Researcher: The target is a bacterial response regulator, possibly a single domain of it: MSKILIIEDERDIEELLRFFLEDSGYEVAVARDGLEGITAFQKDRYDLILLDIMLPKIDGFAVCELIRKESNIPVIMTGKKERMKSGCWPAI

The starting antibody Fv, with each chain numbered sequentially, is: VH: EVQLVESGGGLVQPGGSLRLSCEASEIIFEDDAYNWVRQAPGKGLEWVSIIIGKGLTMYADSVKGRFTISRDNSKNTMYLQMNSLRAEDTAVYYCARLDSKSSNEFWGQGTLVTVSS VL: QSVLTQPPSVSAAPGQKVTISCSGSSSNIGRSFVSWYQQLPGTAPKLLIYDTSKRQSGIPDRFSGSKSGTSATLGITGLQTGDEADYYCGTYDSSVSGHVFGGGTKLTVL

In silico complex, binder last:
Amino acid sequence: MSKILIIEDERDIEELLRFFLEDSGYEVAVARDGLEGITAFQKDRYDLILLDIMLPKIDGFAVCELIRKESNIPVIMTGKKERMKSGCWPAI
Amino acid sequence: EVQLVESGGGLVQPGGSLRLSCEASEIIFEDDAYNWVRQAPGKGLEWVSIIIGKGLTMYADSVKGRFTISRDNSKNTMYLQMNSLRAEDTAVYYCARLDSKSSNEFWGQGTLVTVSS
Amino acid sequence: QSVLTQPPSVSAAPGQKVTISCSGSSSNIGRSFVSWYQQLPGTAPKLLIYDTSKRQSGIPDRFSGSKSGTSATLGITGLQTGDEADYYCGTYDSSVSGHVFGGGTKLTVL
């Protein structure tokens, strides 16, 4: 059973992603800012991280850089509607 | 409210080392983030380093390889080890705490580091 | 050499309003939240605005923040002599993988 961490500050977007992923059979954890996201990453193991670019406290690109110091878990960076059209970044 | 007190500043020659301390008045939570920010005399603010969680760190390019941020939660203290100091490192060094439980950010009053050749 | 550009100084009389601009790029203000700091003479900086537009606890509502594109603005209405300070914008910059600050704006209240 794959476990996914969603790091997203907007509740409507987070709830949509969570419901879709849970309906598809994934286990989902949620963090609402960059600091909570780093904390969640350090306390559990995940198969995929969905990471918003604009985050409170610790910026999404900073979170990605910090995660990459310790892990190669796939990270898909997502944008807010008004900022991103592609919605995905390659896993590293 | 959290009080942060920096110490360890002083006069040092180029190439020297100093260790700055930032002591918190309340227990340091593992989930908080701590920054060092410096301000050269008469100049603006410059971010130096951050430590998050169990020791995830980032550094400004100007200090990478010379400075090391660390924390000792049992002493409610965060540190900045500064090696190979240069004249351009002369500044007041502030520590700042980004609180995990709120939107609060707390700053100390700073400690002066003077690097003089 | 600030990545973020602020006017060096602004001034106005008590009771007036001012804005302080902060110009950046797509690698910083264009994709990240902006913070604003007040530094009263001889003191440490204090956070005024976080997440671009949210006031820190205890900050009066005459302080406001916004951004458009790659520029951010701090607004101050009802100026008081106690507002005389240096003001800095700050944000994350993905091109340098770190936080950056503007050069600061000195506000003088006549």
């Amino acid at each position: 059973m794959s476990k996914i961490l969603i790091i997203e500050d907007e509740r409507d977007i987070e709830e949509l992603l969570r419901f879709f992923l849970e309906d598809s059979g994934y286990e989902v954890a949620v963090a609402r800012d960059g600091l909570e996201g780093i904390t969640a990453f350090q306390k559990d193991r995940y198969d995929l991280i969905l990471l918003d670019i604009m985050l409170p406290k610790i910026d999404g690109f900073a979170v990605c850089e910090l995660i990459r110091k310790e892990s190669n878990i796939p990270v898909i960076m997502t944008g807010k509607k008004e900022r991103m059209k592609s919605g995905c970044w390659p896993a590293i | 409210e959290v009080q942060l007190v920096e110490s360890g500043g002083g006069l040092v020659q180029p190439g020297g080392s100093l260790r700055l301390s930032c002591e918190a008045s309340e227990i340091i939570f593992e989930d908080d983030a701590y920054n060092w920010v410096r301000q050269a005399p008469g100049k603006g603010l410059e971010w130096v380093s951050i430590i998050i969680g169990k020791g995830l760190t980032m550094y400004a390019d100007s200090v990478k390889g010379r400075f090391t941020i660390s924390r000792d939660n049992s002493k409610n203290t965060m540190y900045l080890q500064m090696n190979s100091l240069r004249a351009e490192d002369t500044a007041v060094y502030y520590c700042a705490r980004l609180d995990s439980k709120s939107s609060n950010e707390f700053w100390g009053q700073g400690t002066l580091v003077t690097v003089s050749s | 050499q600030s990545v973020l550009t602020q006017p060096p100084s602004v001034s106005a009389a008590p009771g007036q309003k001012v804005t302080i601009s902060c110009s950046g790029s797509s690698s910083n203000i264009g994709r990240s939240f902006v913070s604003w700091y007040q530094q009263l003479p001889g003191t440490a900086p204090k956070l005024l605005i976080y997440d671009t537009s949210k006031r820190q606890s205890g900050i009066p509502d005459r302080f406001s923040g916004s951004k458009s594109g790659t520029s951010a603005t701090l607004g101050i209405t009802g100026l008081q002599t106690g507002d005389e300070a240096d003001y800095y914008c700050g944000t994350y910059d993905s091109s340098v993988s770190g936080h950056v600050f503007g050069g600061g704006t000195k506000l003088t209240v006549l």

Modeller: All structures and binding effects here are computed with a model rather than measured.

Researcher: Does light Phe33Ile+Tyr92Thr sacrifice binding strength?

Modeller: Yes, predicted strength falls sharply. In the starting design, light Phe33 in CDR-L1 lies against the target's Met54, Leu55 and Pro56, while light Tyr92 in CDR-L3 covers target Asp59, Phe61 and Ala62. With both rings gone, no reliable complex emerges. Smaller, branched side chains probably cannot cover these surfaces, though either mutation could be responsible.

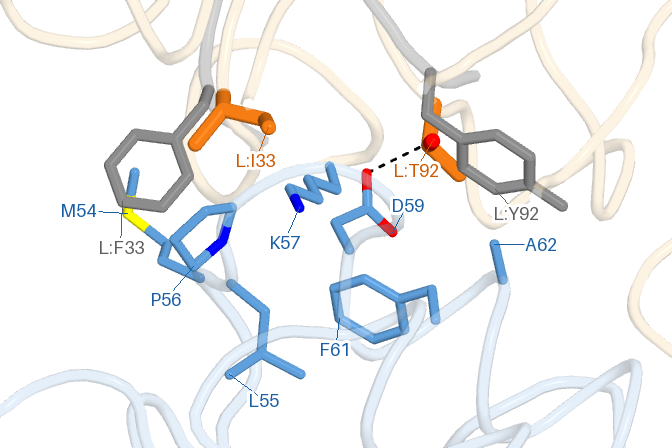
Light Phe33Ile+Tyr92Thr near target Met54, Pro56 and Phe61, with old side chains gray, new ones orange and target residues blue. Dashes in these pictures mark polar contacts in a single prediction; the discussion ignores those that don't recur across predictions.

Researcher: Is heavy Asp32Asn+Leu56Val likely to strengthen binding?

Modeller: No, it probably weakens it. Heavy position 32 only grazes target Leu35, before and after. Heavy Leu56 in CDR-H2 nestles among the target's helical residues Ile38, Gln42, Leu66 and Glu70, and valine keeps only Gln42 and Leu66. Heavy Met58 gains contact with target Glu65, but valine's shorter reach seems to matter more.

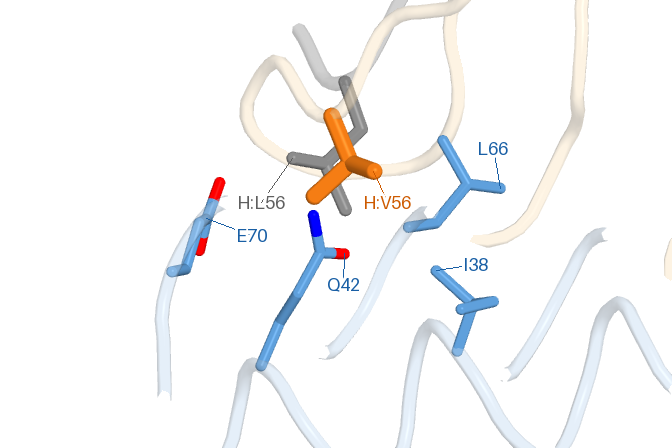
Heavy Leu56Val with target Ile38, Gln42, Leu66 and Glu70.

Researcher: If we make heavy Ser102Gly + light Ser32Tyr, do we lose affinity?

Modeller: Yes, predicted affinity drops steeply, and the binding arrangement becomes uncertain. Heavy Ser102 in CDR-H3 has a backbone hydrogen bond to target Lys57, and light Ser32 hydrogen-bonds to target Asp59. Glycine might loosen its loop, or tyrosine might crowd a space suited to serine.

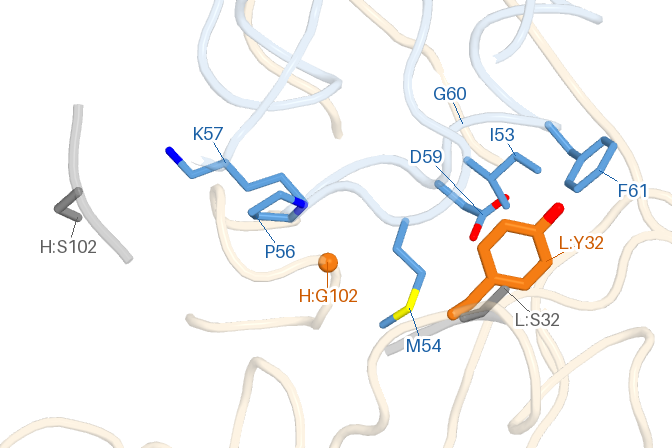
Light Ser32Tyr + heavy Ser102Gly, laid onto the earlier pose, near target Lys57 and Asp59.

Researcher: Does heavy Asp31Ser+Gly53Ile sacrifice binding strength?

Modeller: Yes, the predicted loss is large, with no trustworthy placement on the target. Heavy Asp31 touches target Thr39 and forms a salt bridge with target Lys43, which serine cannot do. Heavy Gly53 just brushes target Gln42, and isoleucine could crowd that spot or strain CDR-H2.

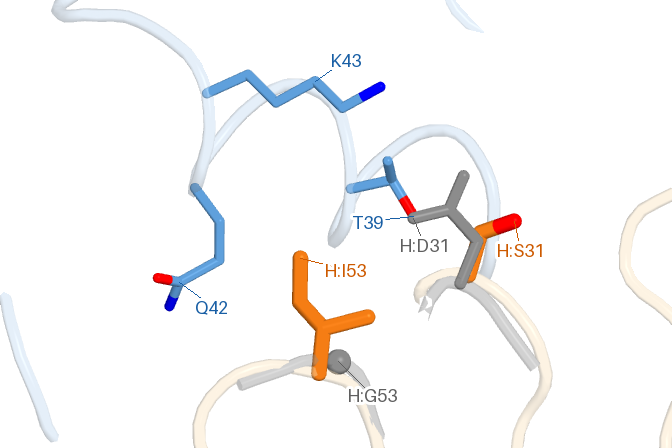
Heavy Asp31Ser+Gly53Ile with target Thr39, Gln42 and Lys43.

Researcher: Is heavy Gly53Ala+Ser100Thr likely to strengthen binding?

Modeller: No, it probably weakens it greatly, and the model cannot settle on a complex. Heavy Ser100 sits against target Leu35 and makes a backbone hydrogen bond to target Lys57. Each mutation adds only a methyl group, which suggests that at least one of these sites has little room.

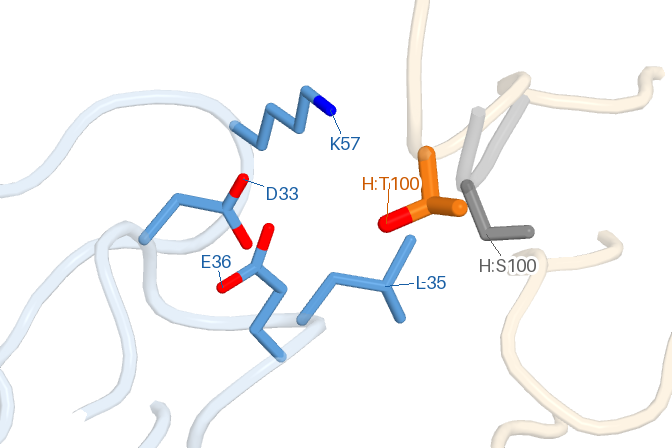
Heavy Ser100Thr near target Leu35 and Lys57.

Researcher: If we make heavy Phe29Ser+Ser102Thr, do we lose affinity?

Modeller: No, predicted affinity is kept, and the starting design remains the best design so far. Heavy position 29 has no lasting target contact either way. Heavy Thr102 retains the backbone hydrogen bond to target Lys57, so an extra methyl seems tolerable here. Heavy Asp31 loses contact with target Thr39, and heavy Thr57 its backbone bond to target Lys69, without evident net cost.

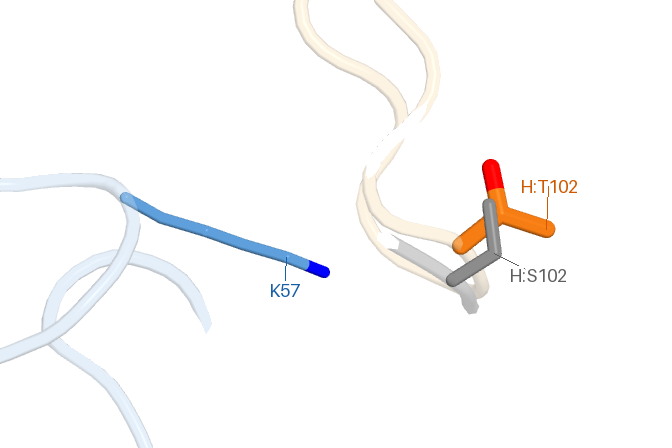
Heavy Ser102Thr beside target Lys57.

Researcher: Does heavy Asp32Asn + light Ser32Arg sacrifice binding strength?

Modeller: Yes, a great deal in the prediction, which yields no dependable complex. Heavy Asp32Asn left the complex intact earlier, so suspicion falls on the light chain. Arginine could in principle pair with target Asp59, but it may be too long to replace serine's close hydrogen bond.

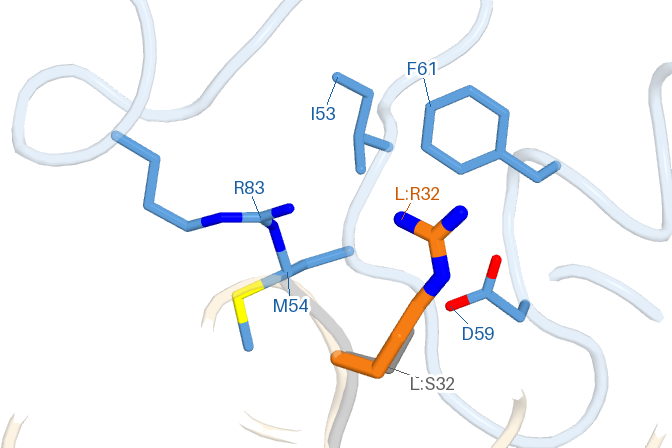
Light Ser32Arg, laid onto the earlier pose, near target Met54, Asp59 and Phe61.

Researcher: Is light Phe33Trp+Ser97Arg likely to strengthen binding?

Modeller: No, binding is expected to be far weaker, with the docking left unresolved. Tryptophan stays aromatic but may be too wide for the target's Met54 to Pro56 stretch. Arginine replaces the small side chain of light Ser97, which hydrogen-bonds to target Glu65. Either increase in bulk could be the cause.

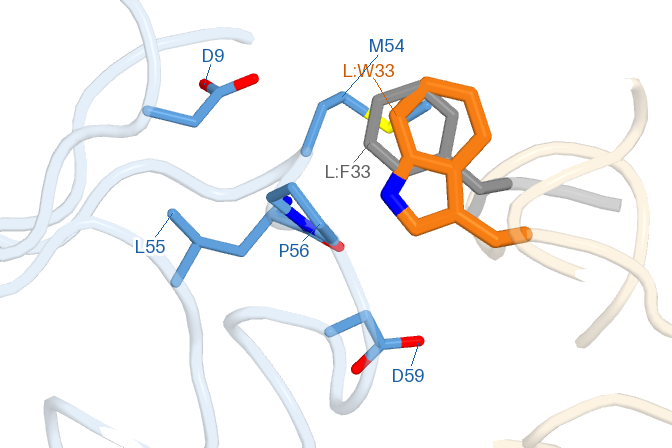
Light Phe33Trp near target Asp9, Met54, Leu55 and Pro56.

Researcher: If we make heavy Gly53Ser + light Tyr92Ser, do we lose affinity?

Modeller: Yes, predicted affinity falls, though the complex holds together. Heavy Ser53 gains a backbone hydrogen bond to target Gln42, so glycine is not essential for docking. Light Ser92 still touches target Asp59 but no longer reaches Phe61 or Ala62. Losing that aromatic cover probably outweighs the new bond.

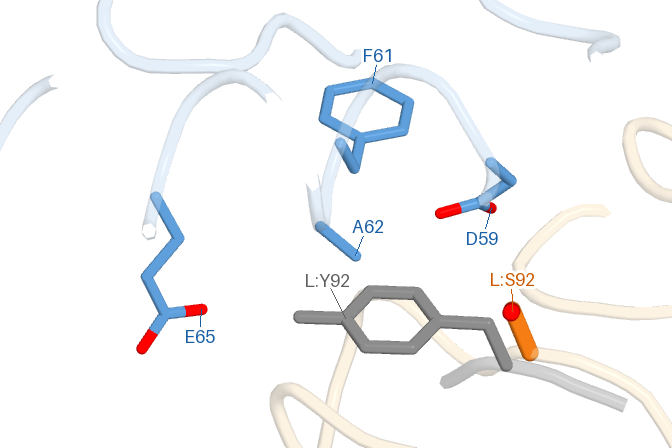
Light Tyr92Ser with target Asp59, Phe61 and Ala62.

Researcher: Does light Ser32Asp+Phe33Val sacrifice binding strength?

Modeller: Yes, modelled strength is much lower, and no convincing complex forms. Aspartate would put a negative charge beside target Asp59, where serine offers a hydrogen bond. Valine removes the ring lying over target Met54, Leu55 and Pro56. Both are plausible liabilities.

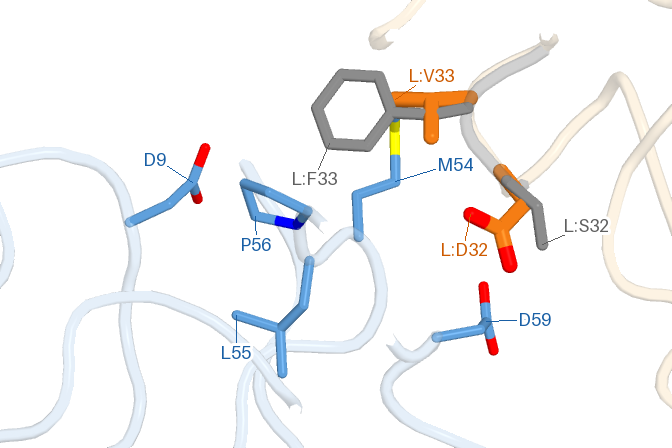
Light Ser32Asp+Phe33Val, laid onto the earlier pose, near target Met54, Pro56 and Asp59.

Researcher: Is heavy Gly53Leu+Ser100Val likely to strengthen binding?

Modeller: No, it probably weakens it severely, leaving the antibody's position in doubt. Valine might seem to suit target Leu35, but like threonine it branches close to the backbone, perhaps disturbing the bond to target Lys57. Both heavy Ser100 mutations come with a larger residue at heavy position 53, however, so their effects cannot be separated.

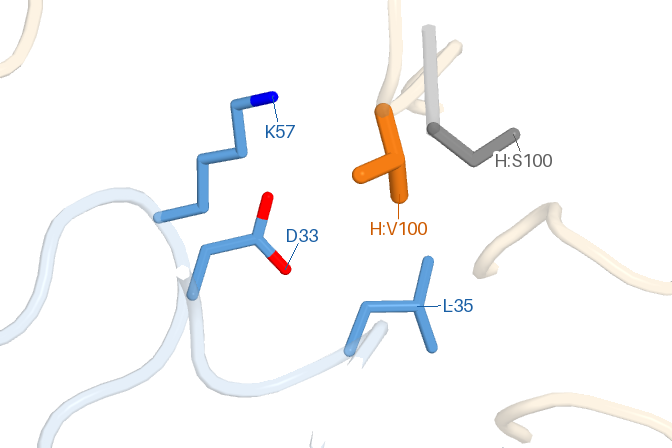
Heavy Ser100Val near target Leu35 and Lys57.

Researcher: If we make heavy Leu56Ile+Thr57Phe, do we lose affinity?

Modeller: Yes, the predicted fall is large, and the model finds no secure fit. Isoleucine is as hydrophobic as leucine, but its shape may fit poorly between target Ile38 and Leu66. Phenylalanine also adds a bulky ring at heavy position 57, which has a backbone hydrogen bond to target Lys69.

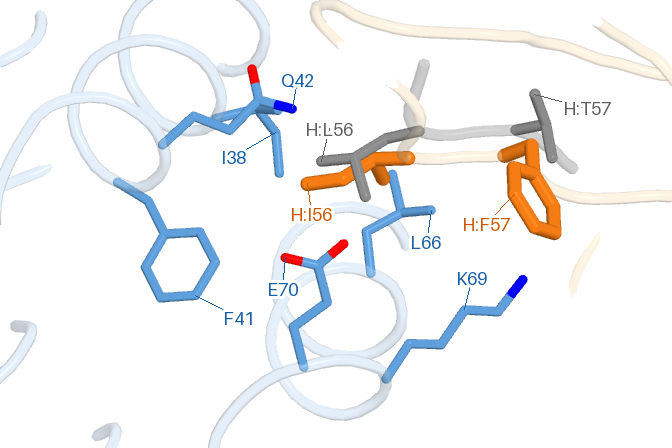
Heavy Leu56Ile+Thr57Phe with target Ile38, Leu66, Lys69 and Glu70.

Researcher: Does light Phe33Tyr+Thr52Asp sacrifice binding strength?

Modeller: No, predicted strength improves, and this becomes the best design so far, carrying both mutations forward. Light Tyr33 keeps the ring against target Met54, Leu55 and Pro56 and adds a hydrogen bond to target Asp9. Light Asp52 in CDR-L2 skims target Met54, where threonine had no steady contact. The new hydroxyl is the likelier explanation, though it is not tested alone.

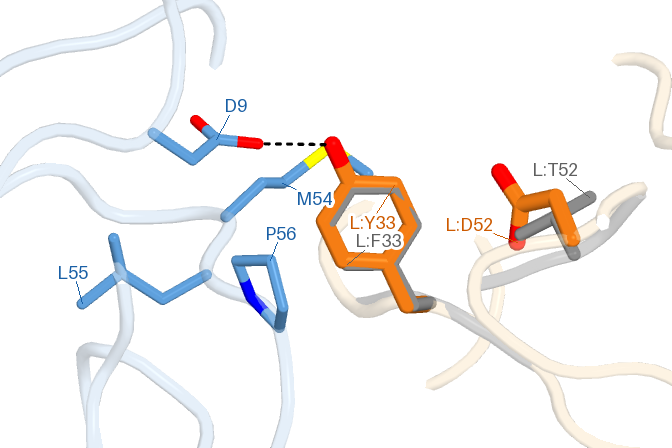
Light Phe33Tyr+Thr52Asp with target Asp9, Met54, Leu55 and Pro56.

Researcher: Is heavy Leu56Lys + light Ser32Tyr likely to strengthen binding?

Modeller: No, it is predicted to be far weaker than the best design so far, with no credible docking. Lysine might reach target Glu70, but it brings charge to the hydrophobic patch at Ile38 and Leu66. Light Tyr32 again replaces the small partner of target Asp59, and both designs containing it fare badly.

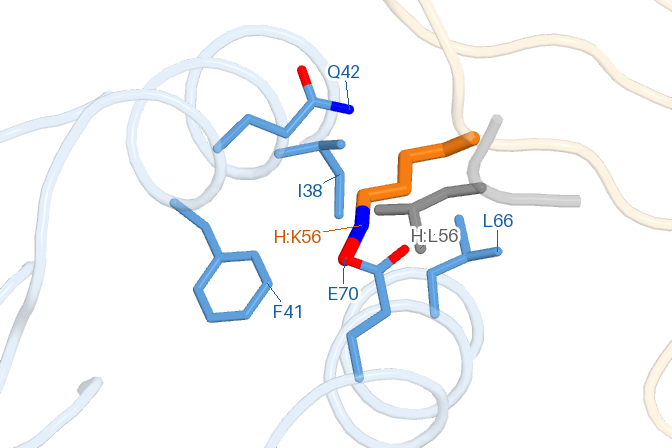
Heavy Leu56Lys among target Ile38, Gln42, Leu66 and Glu70.

Researcher: If we make heavy Ile52Val+Ser103Asn, do we lose affinity?

Modeller: No, we gain predicted affinity, and both mutations join the best design so far. Heavy Ile52 in CDR-H2 touches target Ile38 and Ile58, whereas valine touches Ile38 and Leu66. Heavy Asn103 in CDR-H3 comes lightly against target Lys57, with which serine had no steady contact. The smaller valine may let its loop settle better, but these modest shifts don't clearly explain the gain.

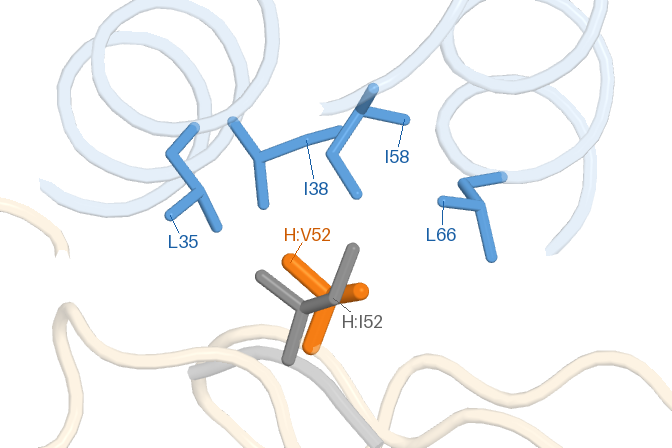
Heavy Ile52Val with target Ile38, Ile58 and Leu66.

Researcher: Does heavy Phe29Asp + light Arg31Val sacrifice binding strength?

Modeller: No, predicted strength is preserved, and the best design so far stands. Heavy position 29 again stays out of contact. Light Arg31 rests on target Phe61 and by now forms a salt bridge with target Glu82, while valine only brushes target Ile53, Met54, Asp59 and Phe61. Heavy Asp31 regains the salt bridge to target Lys43, which had lapsed, perhaps offsetting the loss.

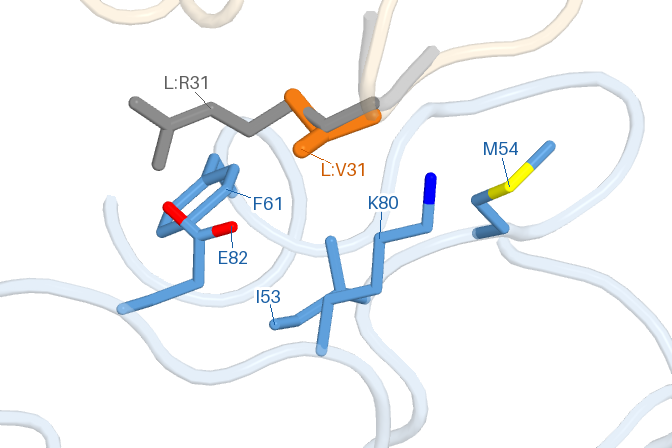
Light Arg31Val near target Ile53, Met54, Phe61 and Glu82.

Researcher: Is heavy Asn103Thr + light Ser32Pro likely to strengthen binding?

Modeller: No, it probably weakens it. Heavy Thr103 loses the faint contact with target Lys57. Light Pro32 fits against target Asp59 but cannot donate a hydrogen bond. Light Arg31 also trades its salt bridge with target Glu82 for contact with target Ile53 and a hydrogen bond to that residue's backbone. The missing bond to Asp59 is a plausible cost.

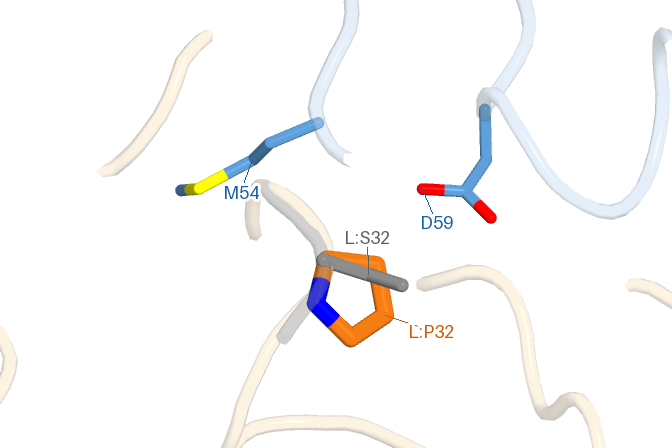
Light Ser32Pro beside target Met54 and Asp59.

Researcher: If we make heavy Asp99Ser + light Gln56Met, do we lose affinity?

Modeller: No, predicted affinity is about the same, so neither mutation is carried forward. Heavy Ser99 keeps the backbone hydrogen bond to target Lys57, suggesting that aspartate's charge is dispensable. Light position 56 has no steady target contact in either form. Light Arg31 loses its salt bridge to target Glu82 with little apparent consequence.

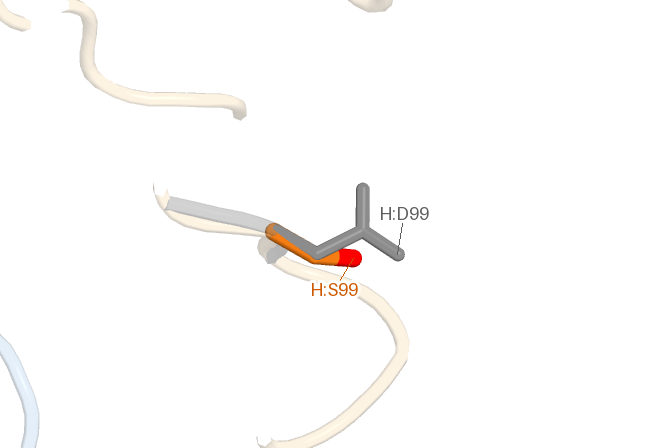
Heavy Asp99Ser, with no target residue close enough to be drawn.

Researcher: Which design is best overall?

Modeller: The one combining light Phe33Tyr+Thr52Asp with heavy Ile52Val+Ser103Asn. It is predicted to bind far better than the start, with a confidently modelled interface. Its sequence is: VH: EVQLVESGGGLVQPGGSLRLSCEASEIIFEDDAYNWVRQAPGKGLEWVSIIVGKGLTMYADSVKGRFTISRDNSKNTMYLQMNSLRAEDTAVYYCARLDSKSNNEFWGQGTLVTVSS VL: QSVLTQPPSVSAAPGQKVTISCSGSSSNIGRSYVSWYQQLPGTAPKLLIYDDSKRQSGIPDRFSGSKSGTSATLGITGLQTGDEADYYCGTYDSSVSGHVFGGGTKLTVL

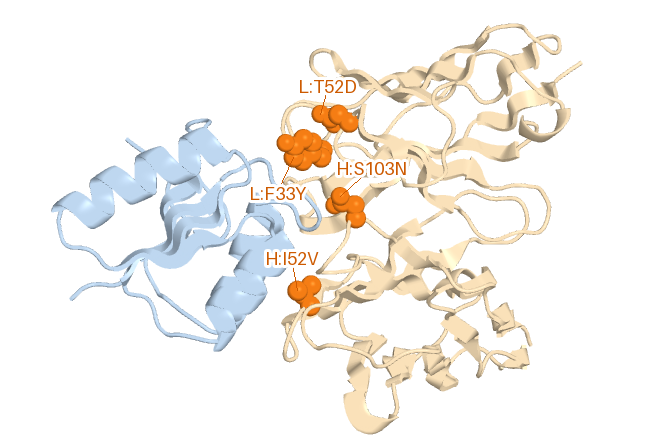
The final complex, with the target pale blue, the binder pale orange and side chains that differ from the start as orange spheres.

Researcher: What does this target want from a binder?

Modeller: Most lessons are inferred from paired mutations, but the predictions favor aromatic cover from the light chain. Light Tyr33 lies over the target's Met54 to Pro56 loop and bonds to Asp9, while light Tyr92 covers target Phe61 and Ala62. Small hydrogen-bond donors suit the nearby acids, with light Ser32 at target Asp59 and light Ser97 at target Glu65.

On the heavy chain, they favor hydrophobic side chains against the target's helices around Ile38 and Leu66, namely Val52, Leu56 and Met58. Heavy positions 99, 100 and 102 hold target Lys57 through backbone hydrogen bonds, with serine preferred at 100 and some freedom at the other two. The salt bridges to target Lys43 and Glu82 appear less important.

The predictions argue against shrinking either light-chain ring, widening light position 33 to tryptophan, or putting bulk, charge or proline at light position 32. They also disfavor branched or charged replacements for heavy Leu56, and hydrophobic additions at heavy Gly53 or Ser100.